# Editing a nanobody against a yippee-like protein

Our target is a yippee-like protein from flowering plants (Mesangiospermae), or possibly one domain of it.

Here is its sequence: MGRLYIETVQNSGGEGGEGRVRKIFKCKWCKVEFASYYDILSKDFQGRFGRAYLFRNVVNISLGPSEERLLVSGWHTVCDIYCTSCQQILGWKYEKAYEESQKYKEGMYILEKERMLKEGW

The site took in a target loop from Asp44 to Arg48, a stretch of strand and loop from Glu68 to Trp75, and neighbouring residues including Trp92, Glu99, Ser101, Gln102 and Ile110. The binder was a 126-residue nanobody, with the usual three binding loops, CDR1, CDR2 and CDR3.

It began as this sequence: EVQLQASGGGLVQAGGSLRLSCAASGRTFSLNVMAWFRQAPGKEREFVTAISLKNGRASYTDSVKGRFTISRDNAKNTVYLEMNSLKPEDTAVYYCATARPNWPGSVSDPSTFDYWGQGTQVTVSS

Structure prediction before any mutation:
Amino acid sequence: MGRLYIETVQNSGGEGGEGRVRKIFKCKWCKVEFASYYDILSKDFQGRFGRAYLFRNVVNISLGPSEERLLVSGWHTVCDIYCTSCQQILGWKYEKAYEESQKYKEGMYILEKERMLKEGW
Amino acid sequence: EVQLQASGGGLVQAGGSLRLSCAASGRTFSLNVMAWFRQAPGKEREFVTAISLKNGRASYTDSVKGRFTISRDNAKNTVYLEMNSLKPEDTAVYYCATARPNWPGSVSDPSTFDYWGQGTQVTVSS
Repeated sequence: MGRLYIETVQNSGGEGGEGRVRKIFKCKWCKVEFASYYDILSKDFQGRFGRAYLFRNVVNISLGPSEERLLVSGWHTVCDIYCTSCQQILGWKYEKAYEESQKYKEGMYILEKERMLKEGW
Repeated sequence: EVQLQASGGGLVQAGGSLRLSCAASGRTFSLNVMAWFRQAPGKEREFVTAISLKNGRASYTDSVKGRFTISRDNAKNTVYLEMNSLKPEDTAVYYCATARPNWPGSVSDPSTFDYWGQGTQVTVSS
């Protein structure tokens, strides 16, 4: 069995960002890095255990099985996402949105706020 | 604003059936889903079922699959919950709920819903 590969989060989040303070979300339990603050697309999401953020890019996660799920915004295909190091469930990844107004989420990730720690602010 | 009116509860013997209704009024054209929750005495409000108002596909909690059927009548802005093979464990106040159209939360989480009906009591005697 090879060693588990843990990535370091890059401090870029779309346009610009060179020279910005490094602001990182990490696993609450094992502290591996998941995402940059600058990759947040929206803070107006709700998960199973409270507030959640939508991210364009996330590392150090593994995907569960693809499932159709009814959200209050309509039907979607999603995968639950898990920390690759400690296997804690973190949120989900949107694979498909059935409503046109929701398609901006496809390929993006939800991380639940209560499952993360902030570093750098 | 949206107002919800739930009705159709009552007392029934185990094995019996009831049909609940939830009529929506106000700004209803933008709603995406309607859901039913229930709350037994001393317990938290729990998810029962939800239906997409756009395509009619429904989701059910495991304990009611095969016994309960949710349906919609978009012309009347009403959803129905047909409850068959009722058990004493189904005794609860049943609430219908809906949410603003672009809210991203799961239908199984009551905190994601903006609008609630007043509830209707269902009592199943043995």

I number residues sequentially along each chain, without an antibody numbering scheme. Every structure and every effect on binding was a computer prediction, and nothing was measured. A script chose the edits, and each variant was built on the running best and compared with it.

## Ala58→Gly

The first variant removed the methyl group of Ala58 in CDR2, which only grazed the target's Trp75. In the prediction, the edit appeared to boost binding, and this variant became the running best.

Gly58 also just grazed Trp75. Elsewhere, the binder's Ala99 and Phe113 stopped packing against target Val72, and its Trp103 lost a backbone hydrogen bond to target Ser73. These contacts did not explain the gain.

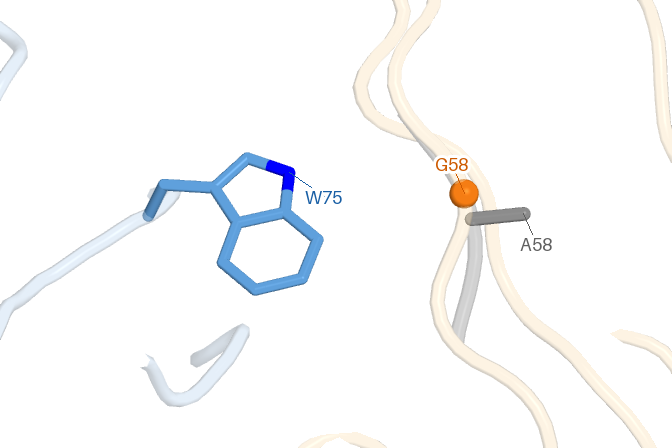
Ala58→Gly beside target Trp75, with the old side chain in gray, the new one in orange and target residues in blue. Each close-up shows one of several predicted models, with close polar atoms joined by dashes; the discussion ignores those that don't recur across predictions.

## Ser52→Met

Next, methionine replaced Ser52 in CDR2, which had brushed the target's Leu70 and Trp75. Predicted affinity was about maintained, and the running best kept its serine.

Met52 rested against target Gly74, Trp75 and Glu99. The binder's Lys54 traded packing on Glu99 for a salt bridge, and its Asn32 and Ala99 gained contacts with target Val72, but its Arg57 lost a backbone hydrogen bond to Trp75. Gains and losses may have cancelled.

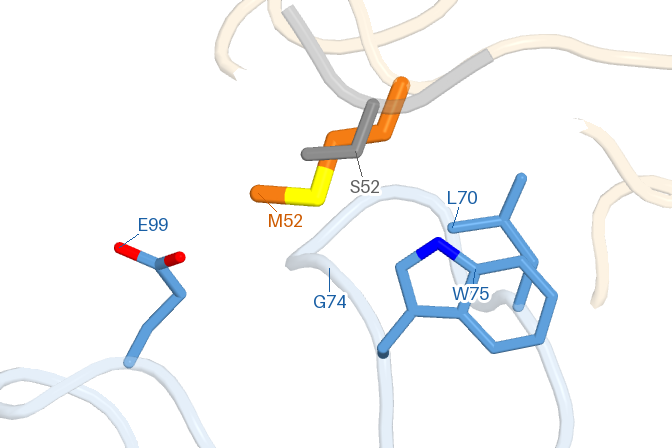
Ser52→Met with target Leu70, Gly74, Trp75 and Glu99.

## Ser59→Tyr and Gly105→Asn

Here tyrosine replaced Ser59 in CDR2, which lay against target Leu70 and Trp75, and asparagine replaced Gly105 in CDR3, whose backbone bonded to that of target Val72. Computed affinity turned out lower, and both edits were dropped.

The variant could not be placed reliably on the target. Tyrosine may have been too bulky, or the loop may have needed glycine's backbone freedom, but neither edit was tested alone.

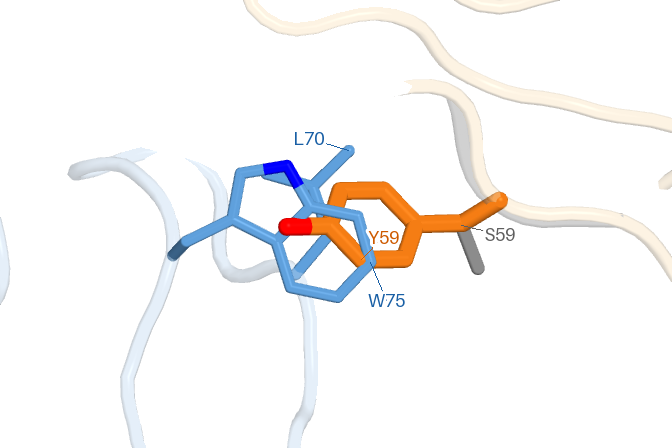
Ser59→Tyr with target Leu70 and Trp75, the variant superimposed on the earlier design's pose.

## Asn55→Ser

This edit shortened Asn55, a CDR2 residue in glancing contact with target Trp75. For this binder, the change was predicted to be roughly neutral, and it was not kept.

Ser55 made the same faint contact. Exchanging small polar residues at the rim probably altered little that the target could sense.

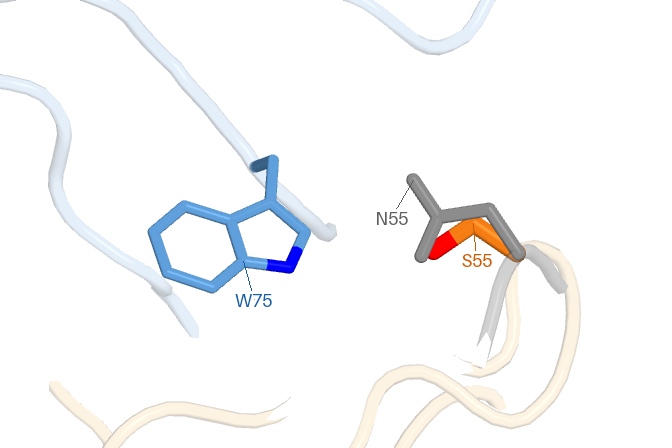
Asn55→Ser beside target Trp75.

## Val33→His and Ser106→Thr

Val33 in CDR1, packed against target Val72, became histidine. Ser106 in CDR3, which skimmed target Leu70, Leu71 and Val72, became threonine. With these edits, affinity was expected to fall sharply, so the running best stood.

No trustworthy pose emerged. I suspect that the larger, more polar histidine suited this hydrophobic spot poorly, though threonine may also have disturbed CDR3.

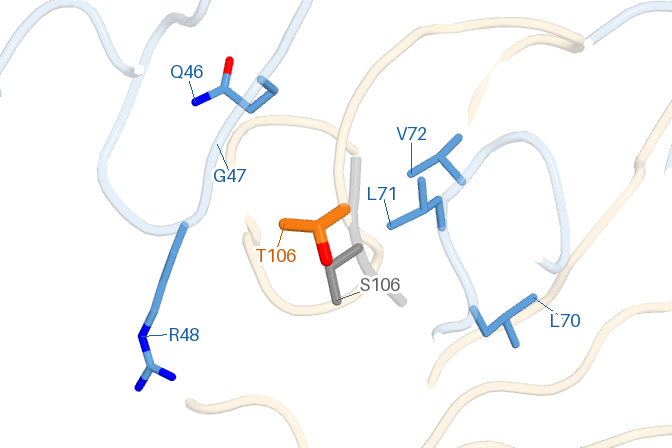
Ser106→Thr with target Gln46 to Arg48 and Leu70 to Val72.

## Asn32→Tyr and Pro104→Val

Tyrosine replaced Asn32 in CDR1, which hardly reached target Val72 and Ser73, while valine replaced Pro104 in CDR3, which leaned on target Phe45. If I had to sum up the predicted binding, it would be far better. Both edits were carried forward.

Tyr32 packed against target Ser73, Glu99 and Gln102, and hydrogen-bonded to Ser101 and Gln102. Val104 nestled among target Phe45, Gln46, Trp92 and Ile110, pairing its backbone with that of Gln46. The binder's Asn102 gained hydrogen bonds to the target backbone at Asp44 and Gln46, and its Ala99 returned to target Val72.

Proline has no backbone NH to donate, so valine plausibly supplied both a hydrogen bond and a hydrophobic fit, while tyrosine offered reach and a polar tip. Because they arrived together, I cannot divide the credit.

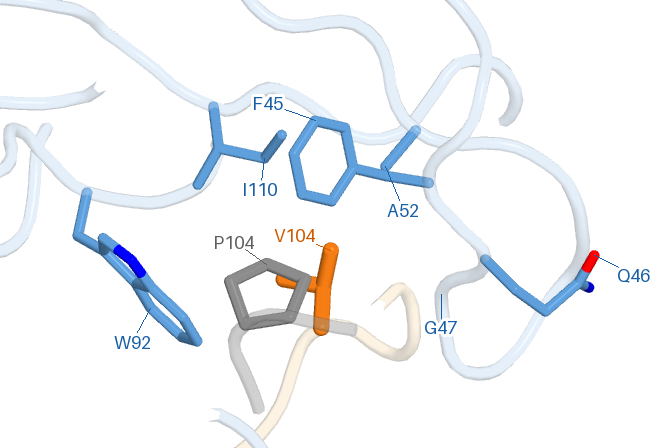
Pro104→Val with target Phe45, Gln46, Trp92 and Ile110, the old binder superimposed on the new pose.

## Arg57→Thr

Threonine then replaced Arg57 in CDR2, which had a salt bridge to target Glu68, plus packing and a backbone hydrogen bond with target Trp75. In the model, this appeared to compromise binding, and arginine stayed.

Thr57 made only a hydrogen bond to Trp75. The likely cost was losing both the positive charge and the long side chain that could lie along the ring.

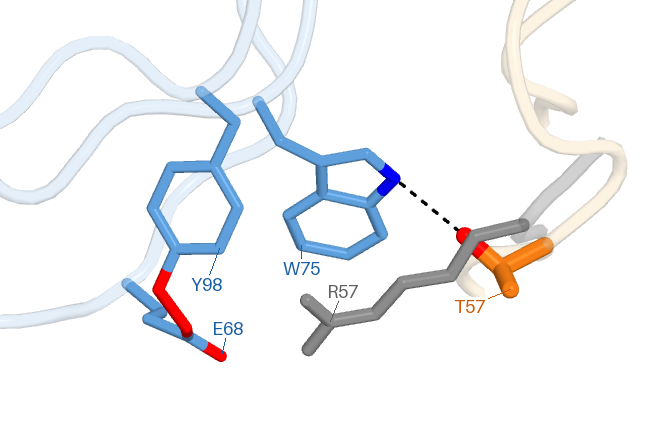
Arg57→Thr with target Glu68, Trp75 and Tyr98.

## Val104→Thr

This edit swapped a methyl for a hydroxyl on the binder's Val104, seated among target Phe45, Gln46, Trp92 and Ile110. Modelled affinity worsened, and valine was retained.

Thr104 kept the backbone pairing and added another hydrogen bond to the backbone of Gln46, but no longer packed against Gln46 or Ile110. Burying a hydroxyl means stripping away its water, and the extra bond probably did not repay that cost.

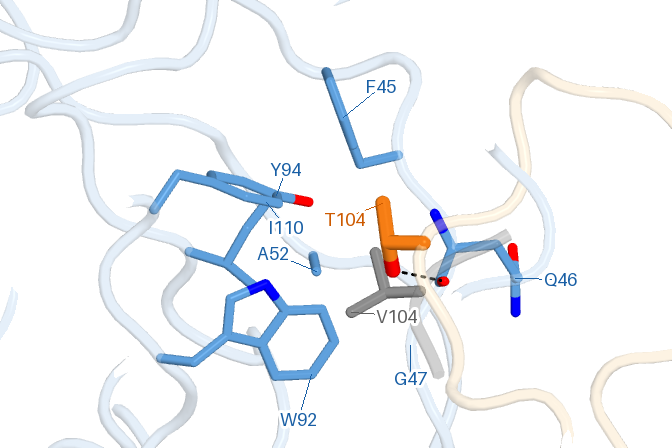
Val104→Thr with target Phe45, Gln46, Trp92 and Ile110.

## Asn102→Trp

Tryptophan took the place of Asn102 in CDR3, which hydrogen-bonded to the target backbone at Asp44 and Gln46. Predicted affinity came out lower, and the edit was discarded.

Trp102 preserved the backbone pairing with Gln46 but lost the bond to Asp44, and the binder's Val104 stopped packing against Gln46. Asparagine's small amide seemed better matched to this exposed backbone than a large ring.

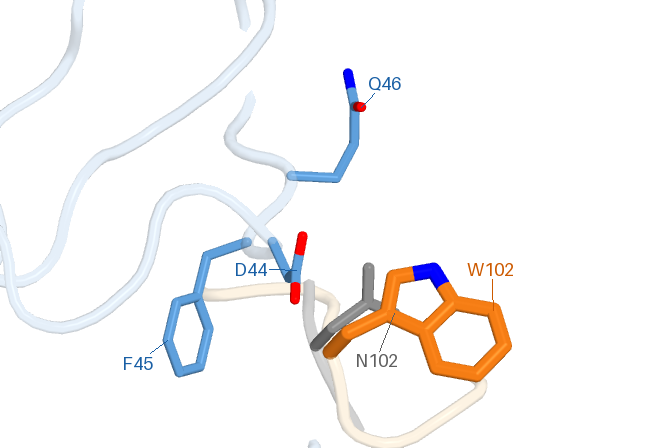
Asn102→Trp with target Asp44, Phe45 and Gln46.

## Ala99→Leu and Val107→Asp

Both edits fell in CDR3. Leucine replaced Ala99, which touched target Val72. Aspartate replaced Val107, which covered target Leu70, Leu71 and Val72 and shared a backbone hydrogen bond with Leu70. For this binder, the pair was predicted to hinder binding severely, and neither was kept.

There was no dependable pose to inspect. A charge against that hydrophobic stretch was a plausible cause, as was crowding by leucine.

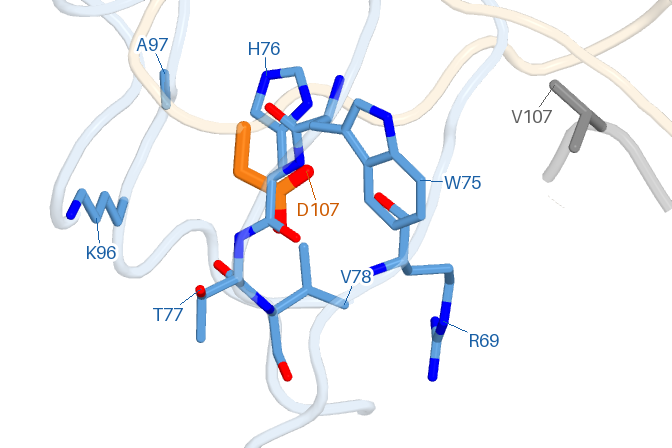
Val107→Asp with target Arg69, Trp75 to Val78, Lys96 and Ala97, the variant superimposed on the earlier design's pose.

## Val33→Gly

This variant removed the side chain of the binder's Val33, which by now rested on both Leu70 and Val72 of the target. With that edit, affinity was expected to drop steeply, and the running best was unchanged.

Gly33 scarcely reached Val72. The binder's Tyr32 also lost its packing on target Glu99, as did Val104 on target Gln46. Valine probably filled a hydrophobic gap and helped position the surrounding loops.

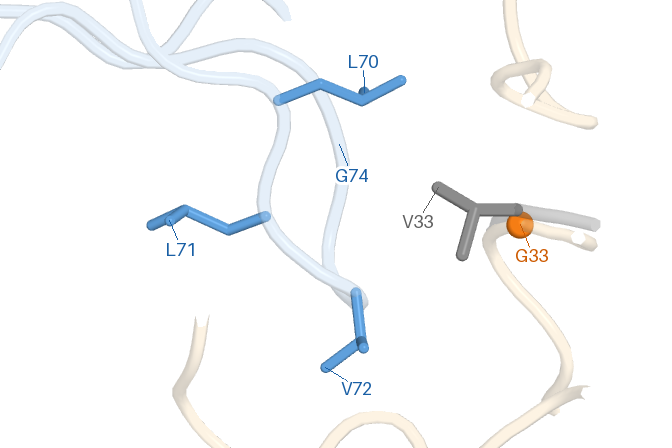
Val33→Gly with target Leu70, Leu71, Val72 and Gly74.

## Asn55→Ile and Val107→Trp

The binder's Asn55, lightly touching target Trp75 and Glu99, became isoleucine, and its Val107, lying along target Leu70 to Val72, became tryptophan. My summary of the computed binding would be far worse. Neither edit went forward.

Ile55 packed against Glu99, Trp107 still covered its stretch and bonded to the Leu70 backbone, and binder Asp109 met target Arg48. However, binder Gly105 lost its backbone bond to Val72, and Val104 its packing on target Gln46. The bulky ring may have wedged CDR3 out of position, though I cannot rule out isoleucine.

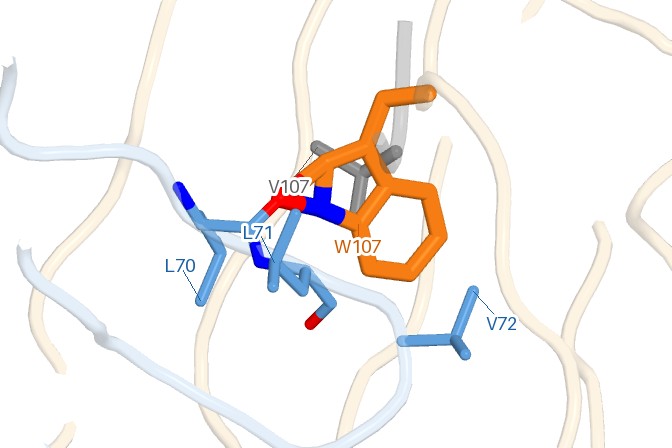
Val107→Trp with target Leu70, Leu71 and Val72.

## Trp103→Leu and Val107→Trp

Tryptophan again replaced the binder's Val107 over target Leu70 to Val72, this time with leucine replacing Trp103 in CDR3, which lay against target Gln46. In the prediction, the pair appeared to compromise binding badly, and it was set aside.

The model found no convincing placement. Both variants carrying Trp107 fared very poorly, which suggested limited room there, although that edit was never isolated.

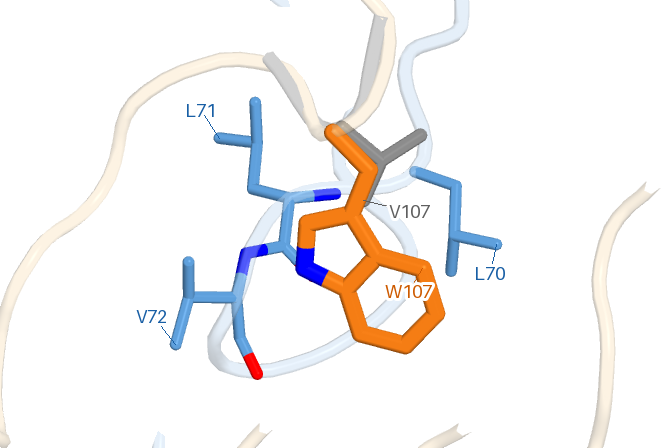
Val107→Trp in this pairing, with target Leu70, Leu71 and Val72.

## Pro101→Tyr

Tyrosine replaced Pro101 in CDR3, which only skirted target Val72 and Ser73. Predicted affinity worsened, so proline remained.

Tyr101 made merely faint contact with target Ser73 and Gln102, and the contacts gave no clear explanation. Perhaps proline's rigid ring helped to hold the loop's shape.

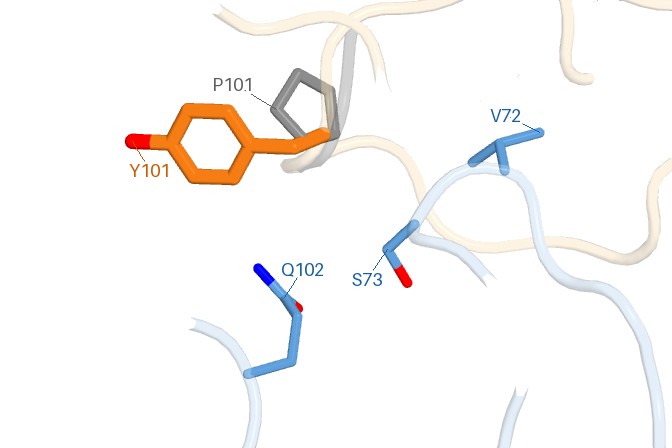
Pro101→Tyr with target Val72, Ser73 and Gln102.

## Gly58→Ser

Back in CDR2, serine replaced Gly58, still at the fringe of target Trp75. Computed affinity turned out essentially unchanged, and glycine stayed.

Ser58 was just as peripheral. Binder Asp109 gained packing on target Arg48, while binder Ser59 lost it on target Leu70. Since serine was tolerated, the earlier gain over alanine was unlikely to reflect a strict need for glycine.

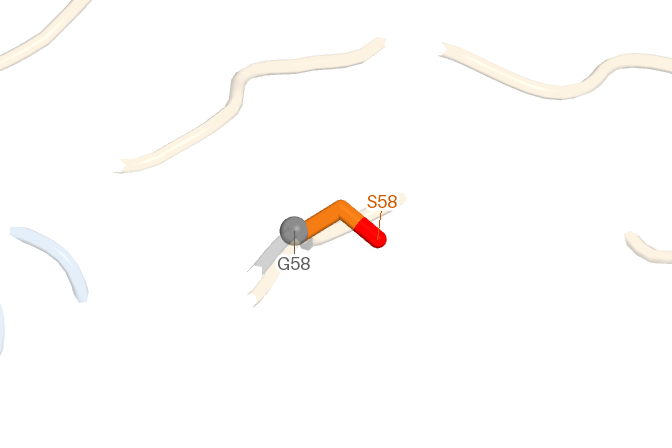
Gly58→Ser, with no target residue near enough to be drawn.

## Thr112→Val

This edit exchanged a hydroxyl for a methyl on Thr112 in CDR3, which had marginal contact with target Val72. For this binder, it was predicted to help binding, and the variant became the running best.

Val112 itself only brushed target Arg48 and Val72, but the binder's Trp103 gained packing against target Gly47. The benefit may have been indirect, through a small settling of CDR3.

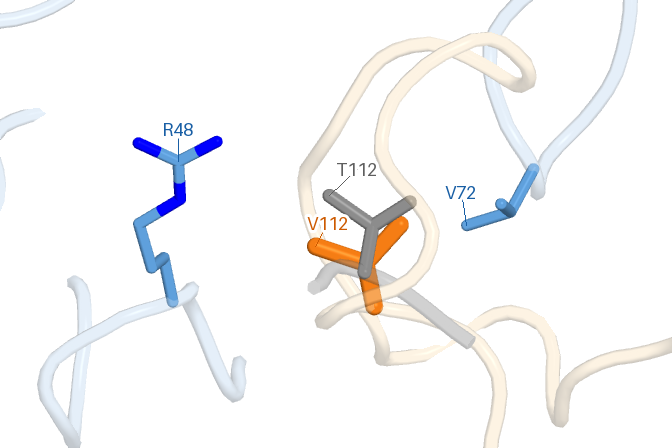
Thr112→Val with target Arg48 and Val72.

## Val104→Thr alongside Val112

On this new background, threonine again replaced the binder's Val104, which still contacted target Phe45, Gln46, Trp92 and Ile110. With the edit, affinity was expected to decrease greatly, and valine stayed.

Thr104 again kept the backbone pairing and added a hydrogen bond to Gln46 while losing packing against it. This time it held on to Ile110, and binder Val112 gained packing on target Val72. Losing Ile110 therefore could not explain both setbacks, whereas a buried hydroxyl plausibly could. The contacts did not show why this drop was larger.

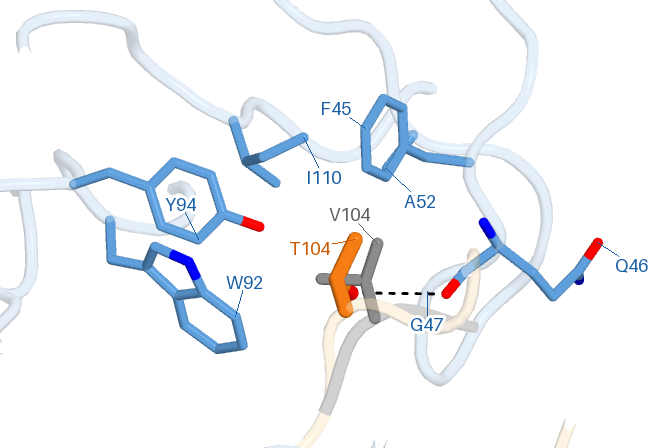
Val104→Thr with target Phe45, Gln46, Trp92, Tyr94 and Ile110.

## What this target wants from a binder

The best design overall carried Asn32→Tyr, Ala58→Gly, Pro104→Val and Thr112→Val. It was predicted to bind far better than the starting nanobody, with a confidently modelled interface.

Here is its sequence: EVQLQASGGGLVQAGGSLRLSCAASGRTFSLYVMAWFRQAPGKEREFVTAISLKNGRGSYTDSVKGRFTISRDNAKNTVYLEMNSLKPEDTAVYYCATARPNWVGSVSDPSVFDYWGQGTQVTVSS

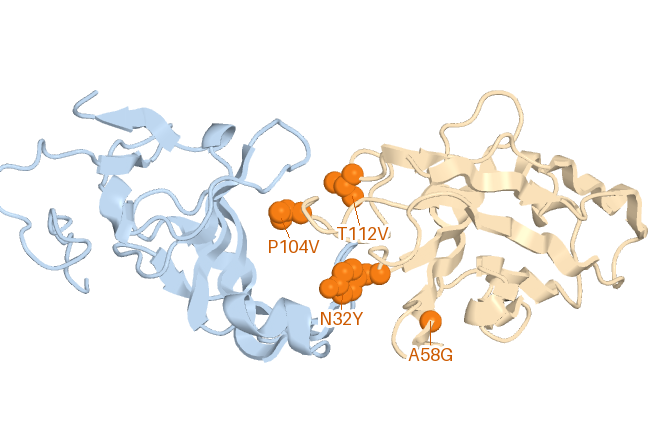
The whole final complex, with the target in pale blue, the binder in pale orange and side chains that differ from the start as orange spheres.

So what should you take away? The predictions favored compact hydrophobic side chains against the target's Leu70 to Val72, supplied by binder Val33, Ala99 and Val107, with Phe113 alongside and backbone hydrogen bonds from Gly105 and Val107. At binder position 104, they favored a nonpolar residue with a free backbone NH, able to sit among target Phe45, Trp92 and Ile110 while pairing with Gln46.

Around that core, the favored design reached target Ser101 and Gln102 with Tyr32, bonded to the backbone of target Asp44 with Asn102, and met target Glu68 and Trp75 with the long, positive Arg57. Its Asp109 formed a salt bridge, and its Ser111 a hydrogen bond, with target Arg48. Binder Pro101 and Val112 were preferred despite little direct contact, while positions 52, 55 and 58 tolerated some change.

The predictions disfavored emptying binder position 33, making 104 polar, shortening 57, or putting large rings at 101 or 102. Bulk or charge at 107 also looked risky, though that evidence came only from paired edits. Above all, they favored matching the chemistry of each patch, since an added contact or hydrogen bond did not by itself improve predicted binding.